# Side-chain swaps in a minibinder against a cupin domain

The target is a cupin domain-containing protein from Burkholderiales.

Target sequence: MATEKTSTSSSEHRRPKRIQFFHAADAQDLLESGAMHFKPLPPERAELNPVFAQGVKEGSVSRLLFQAENGFSLVYSWFKSGFRLPAHSHDTDCLYYVISGEIRYGTQVLGCGDGFFVPAHTVYGYTPGPQGVEILEFRSVSEFDIELISAPMSAWERAAHMVQSSLERWRSENPPARASSGLG

Starting binder: MEEKFLENIDYYAASTVAGNGEIPLNEKGEPFTKEEIKLLIKLFEKEKDEYDEFMKKIIEKAIEILKKKL

Predicted complex (target, then binder):
């Protein structure tokens, strides 16, 4: 006589929304969290994927600060000096805010308190300034993709060389010093 | 100069054409010189047909923009 109604499913389905808090000490690594889904990686660089994985590990830190069910997400990222992601896109709008250091995007130099907006399905890329950059990444979805754009093998080989030549520097690098945003 | 410049530019190439089609600043935070712009155009022309069609259009637009800066 197994099938008494379970109140658990009813209660959870109807639970009122509540204030949610997040603490930096509890943040998961973005890749381990599963919030960001890689589209298939460019096949031409497959033999270099271990180099790029080491580059992500040593040259950056990304943490999932907040993720609501079917709602918003917030990511903290620190990209160290000279680190660059390859050209990529996301399946959602992305809003970026600079905490420290700077982003260089074409002729734009964005420092503490500045930011930029990337529409969904827009291919983009940027570089950290000479001291690196810390940013917040806000999205109005709880999960999103990343799609790297194919490139010639020669371009991937140059990128891999940059990673390999940077590893020792990155291992001892600290986040940028905080500067005044000018908002106060 | 040419070899070092090219080693640093691949991420700039992708970044330059991705969003607004703007030409990046160099590592010193200064505009690229005309000689550096010519090298970048040469690299893009050499490699553009090896990209997918979406990225190739972005590269071709970047070449057009760069040529106007010469």
């Amino acid at each position: 006589m197994a099938t008494e109604k379970t109140s658990t499913s009813s209660s959870e389905h109807r639970r009122p929304k509540r204030i949610q808090f997040f603490h930096a000490a509890d943040a998961q690594d973005l890749l381990e969290s599963g919030a960001m889904h890689f589209k298939p990686l460019p096949p031409e660089r497959a033999e270099l994927n271990p180099v790029f994985a080491q580059g992500v590990k040593e040259g950056s830190v990304s943490r999932l600060l907040f993720q609501a069910e079917n709602g918003f997400s917030l990511v903290y990222s620190w990209f160290k000096s000279g680190f660059r992601l390859p050209a990529h896109s996301h399946d959602t709008d992305c809003l970026y805010y600079v905490i420290s250091g700077e982003i260089r995007y074409g002729t734009q130099v964005l420092g503490c308190g500045d930011g930029f907006f990337v529409p969904a399905h827009t291919v983009y890329g940027y570089t950290p300034g000479p001291q690196g950059v810390e940013i917040l990444e806000f999205r109005s979805v709880s999960e999103f993709d990343i799609e790297l754009i194919s490139a010639p093998m020669s371009a991937w080989e140059r990128a891999a060389h940059m990673v390999q030549s940077s590893l020792e520097r990155w291992r001892s690098e600290n986040p940028p010093a905080r500067a005044s945003s000018g908002l106060g | 100069m040419e070899e070092k410049f090219l080693e640093n530019i691949d991420y700039y190439a992708a970044s330059t054409v991705a969003g607004n089609g703007e030409i990046p600043l160099n590592e010193k935070g200064e505009p690229f010189t005309k000689e550096e712009i010519k090298l970048l155009i040469k690299l893009f022309e050499k490699e553009k047909d090896e990209y997918d069609e979406f990225m190739k259009k972005i590269i071709e637009k970047a070449i057009e923009i760069l040529k106007k800066k010469l």

Every structure and every effect on binding described here is a computational prediction, not a measurement.

## Ser15 to Asn and Pro24 to Gln

The first variant changes binder Ser15, in helix 1, and Pro24, in a loop. Their original contacts are unknown because the starting design cannot be placed reliably on the target. Together the swaps are predicted to boost binding, and the variant becomes the incumbent, the design on which further swaps are made.

Asn15 rests against target Tyr105 and hydrogen-bonds to the backbone of target Gly125, while Gln24 only grazes target Gly106 and Thr107. The Asn amide may help anchor the helix, though removing proline could also free the loop.

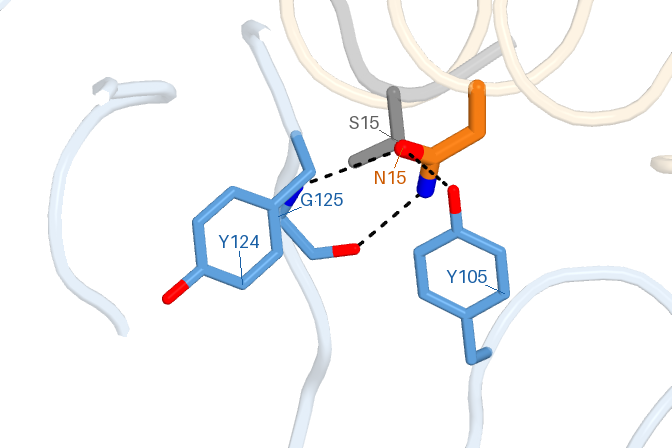
Ser15 to Asn near target Tyr105, Tyr124 and Gly125, with the old binder overlaid on the new pose (old side chain gray, new orange, target residues blue). Dashes in these pictures mark polar contacts in a single prediction; the text counts only contacts that most of the models share.

## Asn8 to Ile and Glu27 to Ala

Binder Asn8, in helix 1, hydrogen-bonds to target Arg84, and loop residue Glu27 brushes target Arg104. Replacing both is predicted to diminish binding, so the incumbent stays. The variant has no dependable placement, perhaps because the Ile side chain cannot accept a hydrogen bond, although either swap could be responsible.

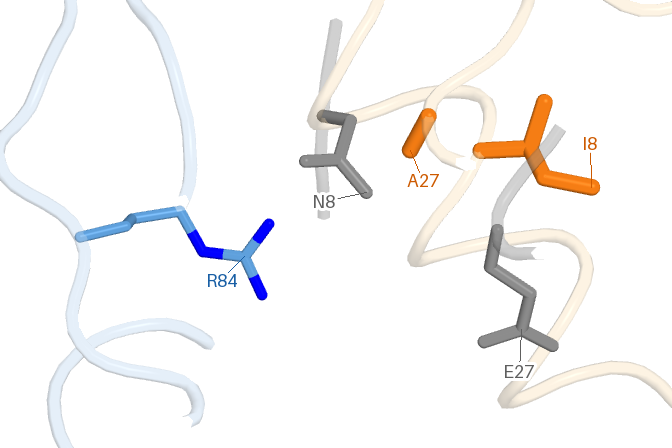
Asn8 to Ile and Glu27 to Ala, overlaid on the incumbent's pose with target Arg84.

## Asp10 to Asn and Leu25 to Ser

In binder helix 1, Asp10 lies against target Ala87 and hydrogen-bonds to its backbone; in the loop, Leu25 leans on target Thr107. Predicted binding is essentially unchanged, and neither swap is kept.

Asn10 loses that hydrogen bond, while Ser25 bonds to the backbone of target Gly106 and Thr107. Neighboring loop residues also gain contacts, but packing against target Pro152 and Arg158 is lost. The gains and losses may cancel.

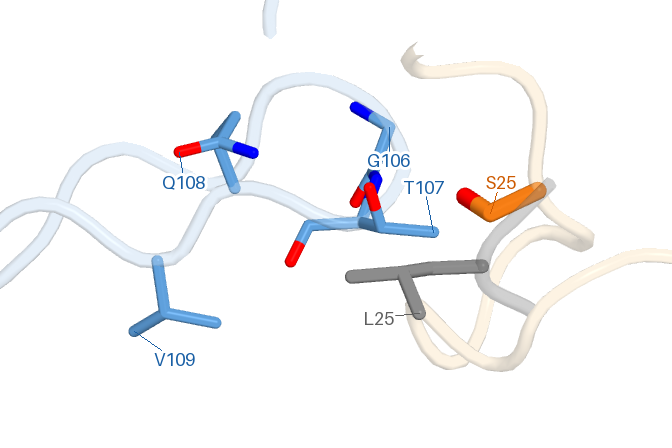
Leu25 to Ser beside target Gly106, Thr107, Gln108 and Val109.

## Glu3 to Phe

Glu3, early in binder helix 1, has no lasting contact with the target. Phe here is predicted to diminish binding and is dropped. No reliable complex emerges, so contacts cannot explain the loss.

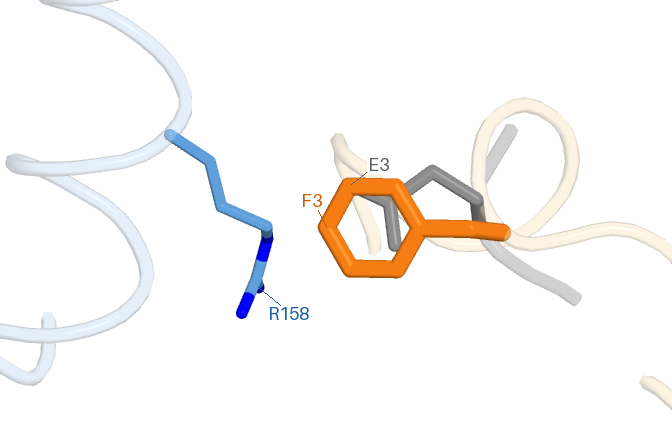
Glu3 to Phe, shown with target Arg158.

## Asn15 to Leu and Tyr51 to His

Binder Asn15 engages target Tyr105 and Gly125, while Tyr51, in the loop after helix 2, sits against target Ala151 and Pro152. This pair is predicted to diminish binding greatly, and the incumbent stands. The variant's position is uncertain. Leu lacks a hydrogen-bonding side chain and His offers a smaller, more polar ring, so both sites may suffer.

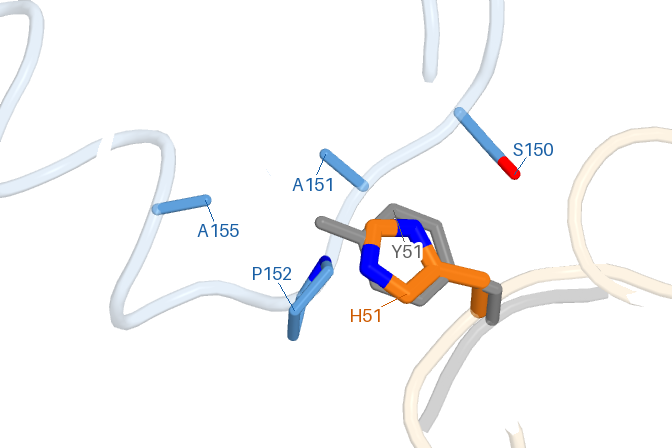
Tyr51 to His, overlaid on the incumbent's pose near target Ser150, Ala151 and Pro152.

## Glu7 to Asp and Tyr51 to Phe

Glu7, in binder helix 1, only skims target Arg84 and Arg158, and binder Tyr51 covers target Ala151 and Pro152. Shortening the acid and removing the ring's hydroxyl is predicted to diminish binding, so both swaps are discarded. With no trustworthy placement, the loss cannot be traced to either one.

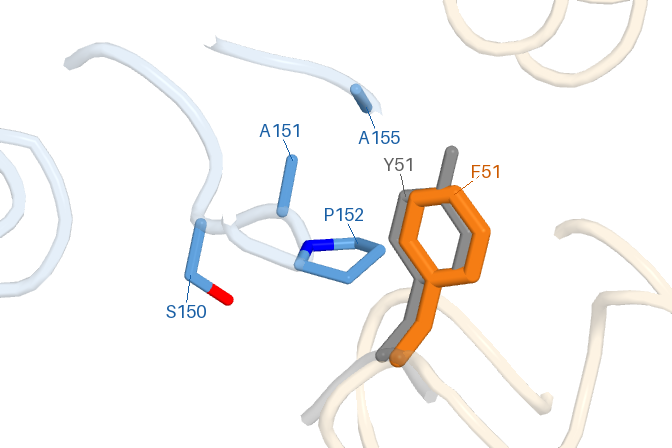
Tyr51 to Phe near target Ser150, Ala151, Pro152 and Ala155.

## Thr16 to Ile

Thr16, in binder helix 1, makes no persistent target contact. Swapping it leaves predicted binding about level, and Thr is retained. Ile does not engage the target either, which probably explains the indifference.

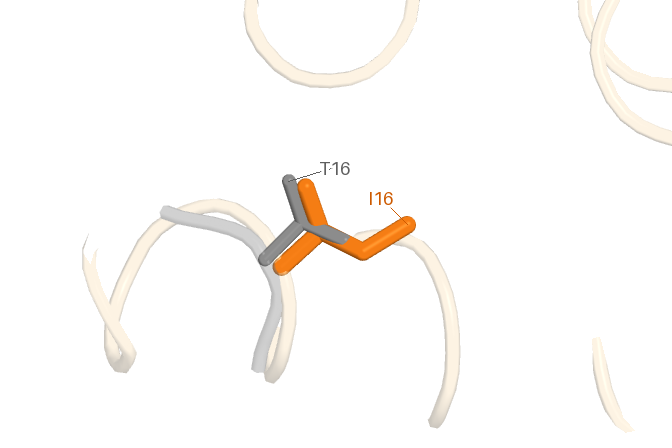
Thr16 to Ile, with no target residue near enough to draw.

## Ile23 to Asp and Leu25 to Lys

In the binder loop, Ile23 lightly touches target Gly106 and Thr107, and Leu25 rests on that same threonine. The two charged replacements are predicted to diminish binding and are not adopted. The variant finds no well-defined position. Charges may be costly to withdraw from water beside these uncharged target residues.

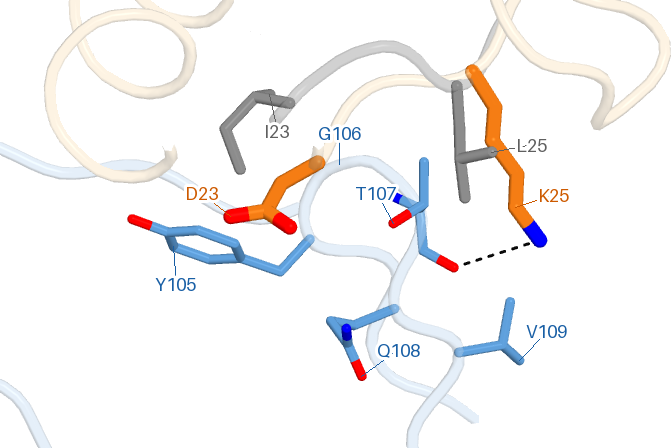
Ile23 to Asp and Leu25 to Lys along target Tyr105 through Val109.

## Asp10 to Val

Binder Asp10, which contacts target Ala87 and bonds to its backbone, now changes alone. Val is predicted to diminish binding, so Asp stays. The complex cannot be modelled with confidence. Since Asn was tolerated alongside Ser25 even without the hydrogen bond, the trouble may be Val's nonpolar, branched side chain, which also suits helices poorly.

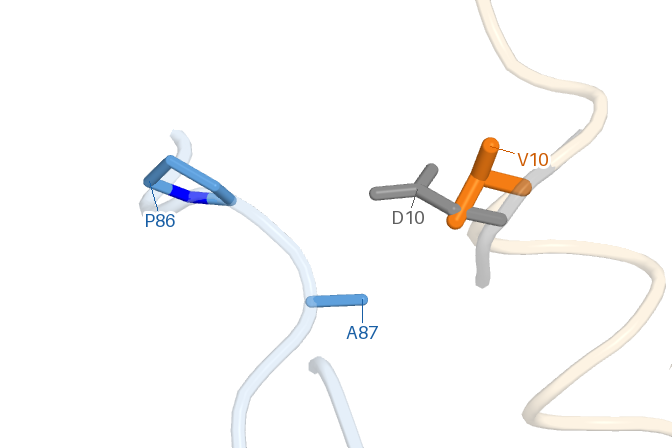
Asp10 to Val beside target Pro86 and Ala87.

## Tyr11 to Glu and Leu25 to Ile

Tyr11, in binder helix 1, spreads across target Arg84, Leu85, Ala87 and Gly125 through Thr127, hydrogen-bonding to the backbone of target Leu85 and Tyr126. Binder Leu25 meets target Thr107. The swaps are predicted to diminish binding, leaving the incumbent in place. No convincing arrangement results. Burying a charge where the ring lay is a plausible cost, but Ile25 may contribute.

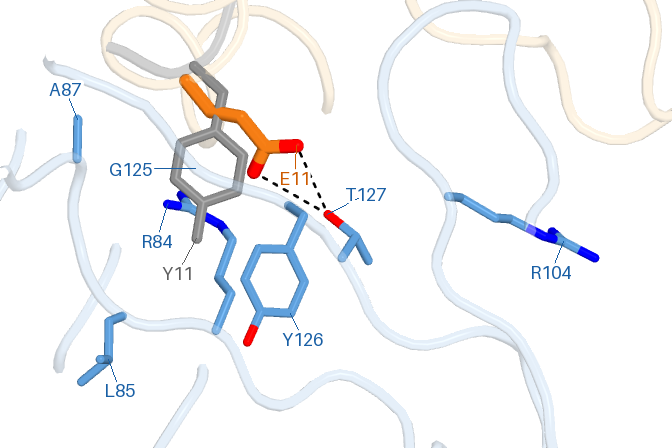
Tyr11 to Glu among target Arg84, Leu85, Ala87 and Gly125 through Thr127.

## Glu7 to Leu

Binder Glu7 makes only glancing contact with target Arg84 and Arg158. Leu in its place is predicted to boost binding greatly, and this variant becomes the incumbent.

Leu7 nestles against Arg158, Ala159 and Met162 on a target helix. Ala, Met and the hydrocarbon stem of Arg offer a greasy patch that probably suits Leu better than either Glu or Asp. Elsewhere, binder Glu22 and Ile23 gain hydrogen bonds to the backbone of target Thr107, and binder Pro31 settles against that residue.

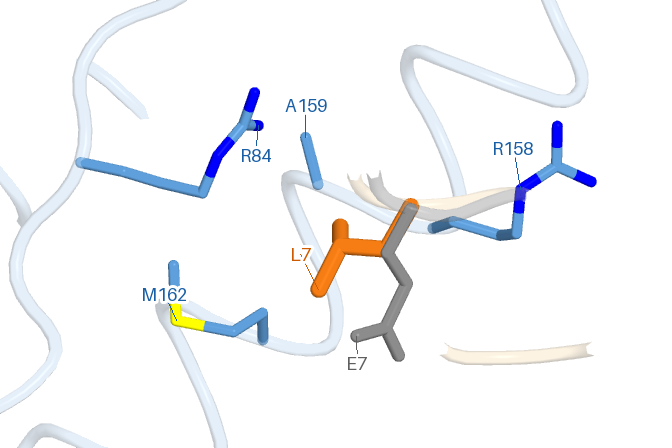
Glu7 to Leu with target Arg84, Arg158, Ala159 and Met162.

## Tyr51 to Phe

Binder Tyr51, lying against target Ala151 and Pro152, loses its hydroxyl with no accompanying swap. The change is predicted to diminish binding sharply, and Tyr is kept.

Phe51 retains both partners and adds target Ser150, to which binder Asp52 gains a hydrogen bond, while binder Pro31 leaves target Thr107. The hydroxyl appears important, but these contacts do not show why.

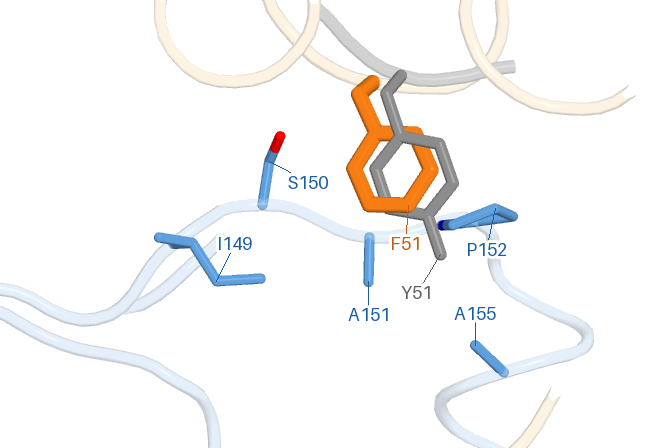
Tyr51 to Phe beside target Ile149 through Pro152 and Ala155.

## Asp52 to Thr and Ile58 to Leu

Binder loop residue Asp52 rests on target Ser150, and Ile58, in helix 3, on target Val123. The swaps make little difference to predicted binding and are not carried forward. Thr52 preserves its contact while Leu58 only grazes Val123, a loosening this incumbent seems to tolerate.

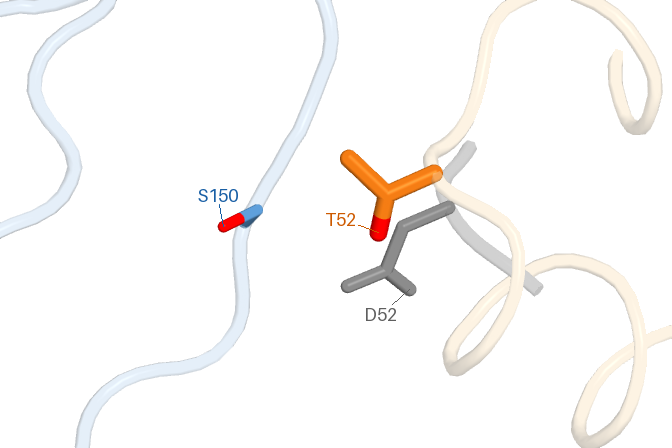
Asp52 to Thr next to target Ser150.

## Tyr11 to Ile and Met55 to Ser

Binder Tyr11 spans the target loops around Leu85 and Gly125, while Met55, in binder helix 3, presses on target Ile149. Shrinking both is predicted to diminish binding severely, and the variant is rejected. It has no reliable placement. Each swap removes packing surface, so this variant alone cannot assign the blame.

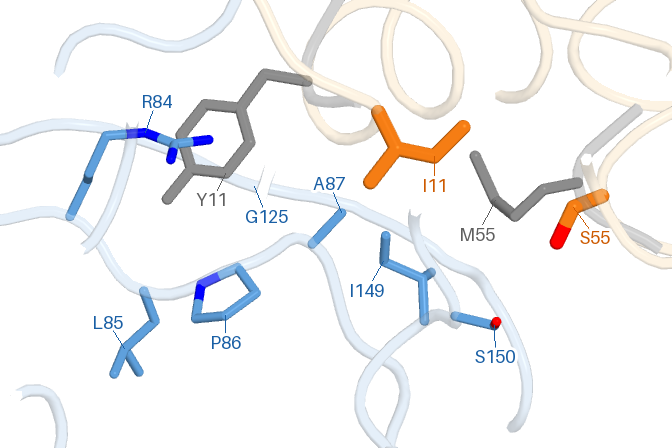
Tyr11 to Ile and Met55 to Ser, overlaid on the incumbent's pose with target Arg84 through Ala87, Gly125, Ile149 and Ser150.

## Tyr11 to Ile and Glu50 to Leu

The same swap of the broadly contacting binder Tyr11 is paired with one at Glu50, which touches target Pro152 from helix 2. This combination is predicted to boost binding, and both swaps enter the incumbent.

Ile11 retains only target Gly125, and Leu50 lies against Pro152, whose nonpolar ring may prefer it to Glu. Binder Leu7 now also packs against target Arg84, and binder Glu47 forms a salt bridge with target Arg158. Neither swap can be credited alone, but Tyr11's extensive contacts are evidently dispensable here.

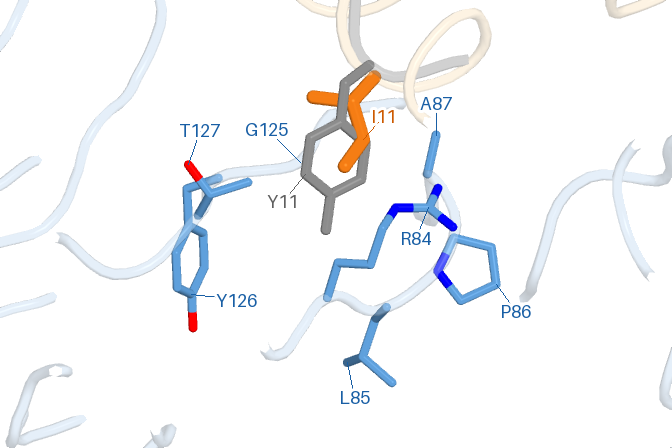
Tyr11 to Ile among target Arg84 through Ala87 and Gly125 through Thr127.

## Phe54 to Ser and Met55 to Ser

From binder helix 3, Phe54 contacts target Val123 and Met55 contacts target Ile149. Two serines are predicted to diminish binding greatly, so the incumbent holds.

Ser54 has no stable partner, and Ser55 scarcely reaches target Ile149 and Ser150. The binder shifts, with its Leu6 and Leu7 coming off target Arg158. The large hydrophobic side chains probably help set its orientation.

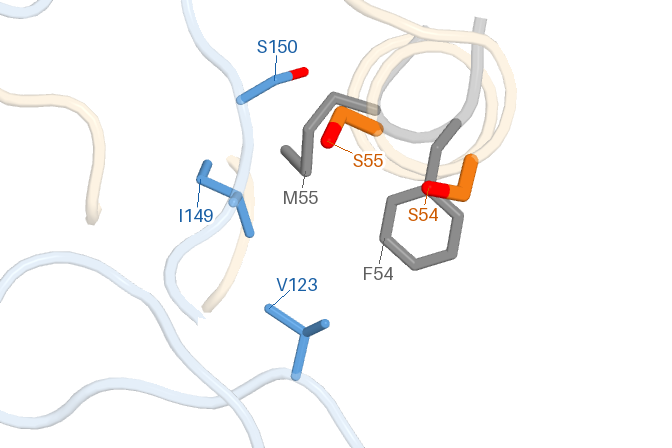
Phe54 to Ser and Met55 to Ser with target Val123, Ile149 and Ser150.

## Met55 to Ser

Here binder Met55, the partner of target Ile149, is replaced by itself. The swap is predicted to diminish binding steeply and is discarded.

Ser55 and binder Asp52 hydrogen-bond to target Ser150, but the packing against Ile149 disappears and binder Leu7 loses target Arg84 and Ala159. New hydrogen bonds apparently cannot repay the lost hydrophobic contact. This swap may also account for much of the loss in both earlier variants containing it.

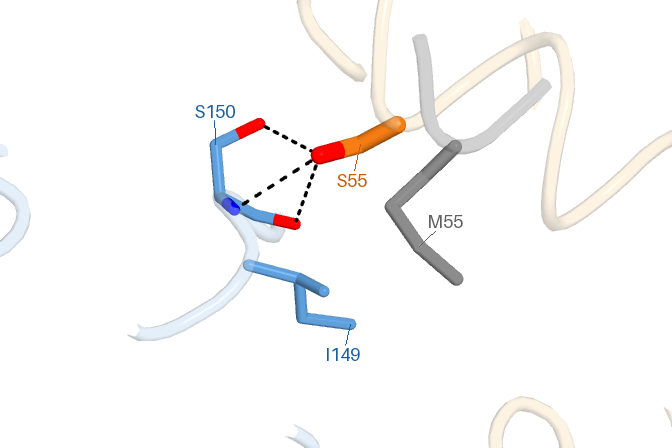
Met55 to Ser beside target Ile149 and Ser150.

## Asp52 to Thr and Ile58 to Leu, with Ile11 and Leu50 present

In this incumbent, binder Asp52 only brushes target Ser150, while Ile58 still rests on target Val123. The pair is now predicted to diminish binding greatly, and neither swap is kept.

Thr52 packs against Ser150, Leu58 hardly reaches Val123, and the salt bridge from binder Glu47 to target Arg158 is lost. The earlier incumbent had no such bridge to lose, which may be why the same swaps were neutral there.

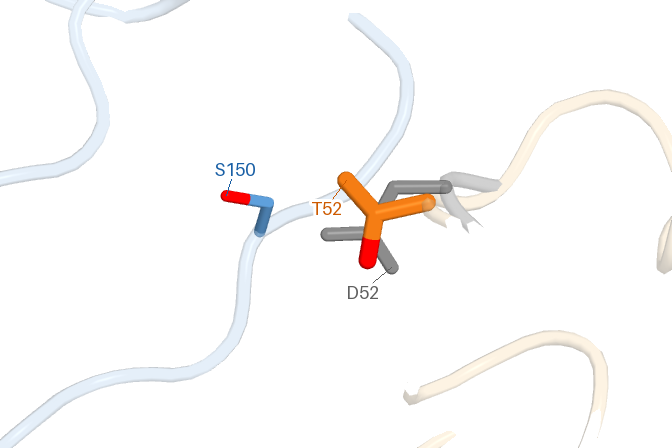
Asp52 to Thr, shown with target Ser150.

## What this target wants from a binder

The best design carries Glu7 to Leu, Tyr11 to Ile, Ser15 to Asn, Pro24 to Gln and Glu50 to Leu. Together they are predicted to boost binding greatly over the start, with a confidently modelled interface.

Final binder: MEEKFLLNIDIYAANTVAGNGEIQLNEKGEPFTKEEIKLLIKLFEKEKDLYDEFMKKIIEKAIEILKKKL

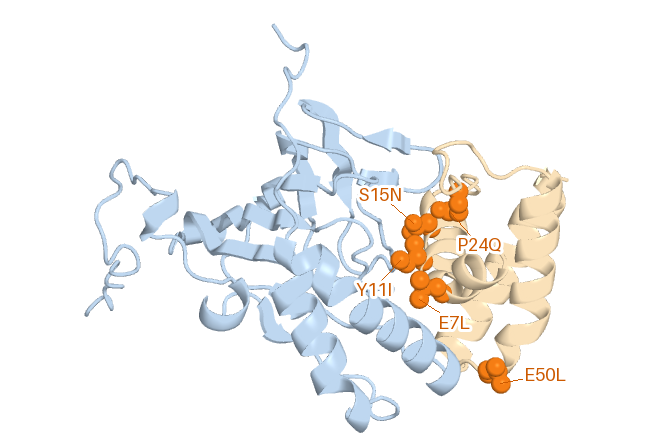
The final complex, with the target pale blue, the binder pale orange and side chains that differ from the start as orange spheres.

The predictions favor hydrophobic side chains on the target's nonpolar patches. Single swaps give the clearest support for binder Leu7 against target Arg158, Ala159 and Met162, binder Met55 against target Ile149, and binder Tyr51, hydroxyl included, against target Ala151 and Pro152. Less directly, they support binder Phe54 and Ile58 on target Val123, and the pairing of binder Ile11 with Leu50.

Polar contacts complete the favored interface. Binder Asn8 and Asp10 engage target Arg84, binder Asp10 and Asn15 bond to the target backbone at Ala87 and Gly125, and binder Glu47 pairs with target Arg158. The binder loop from Glu22 to Leu25 hydrogen-bonds along target Gly106 through Gln108.

On the binder, the predictions disfavor Ser at 55, Phe at 3 or 51, and Val at 10. Charges at 11, 23 and 25 also look unpromising, though they appear only in paired swaps. A swap that is neutral in one design needs checking again once the interface has changed.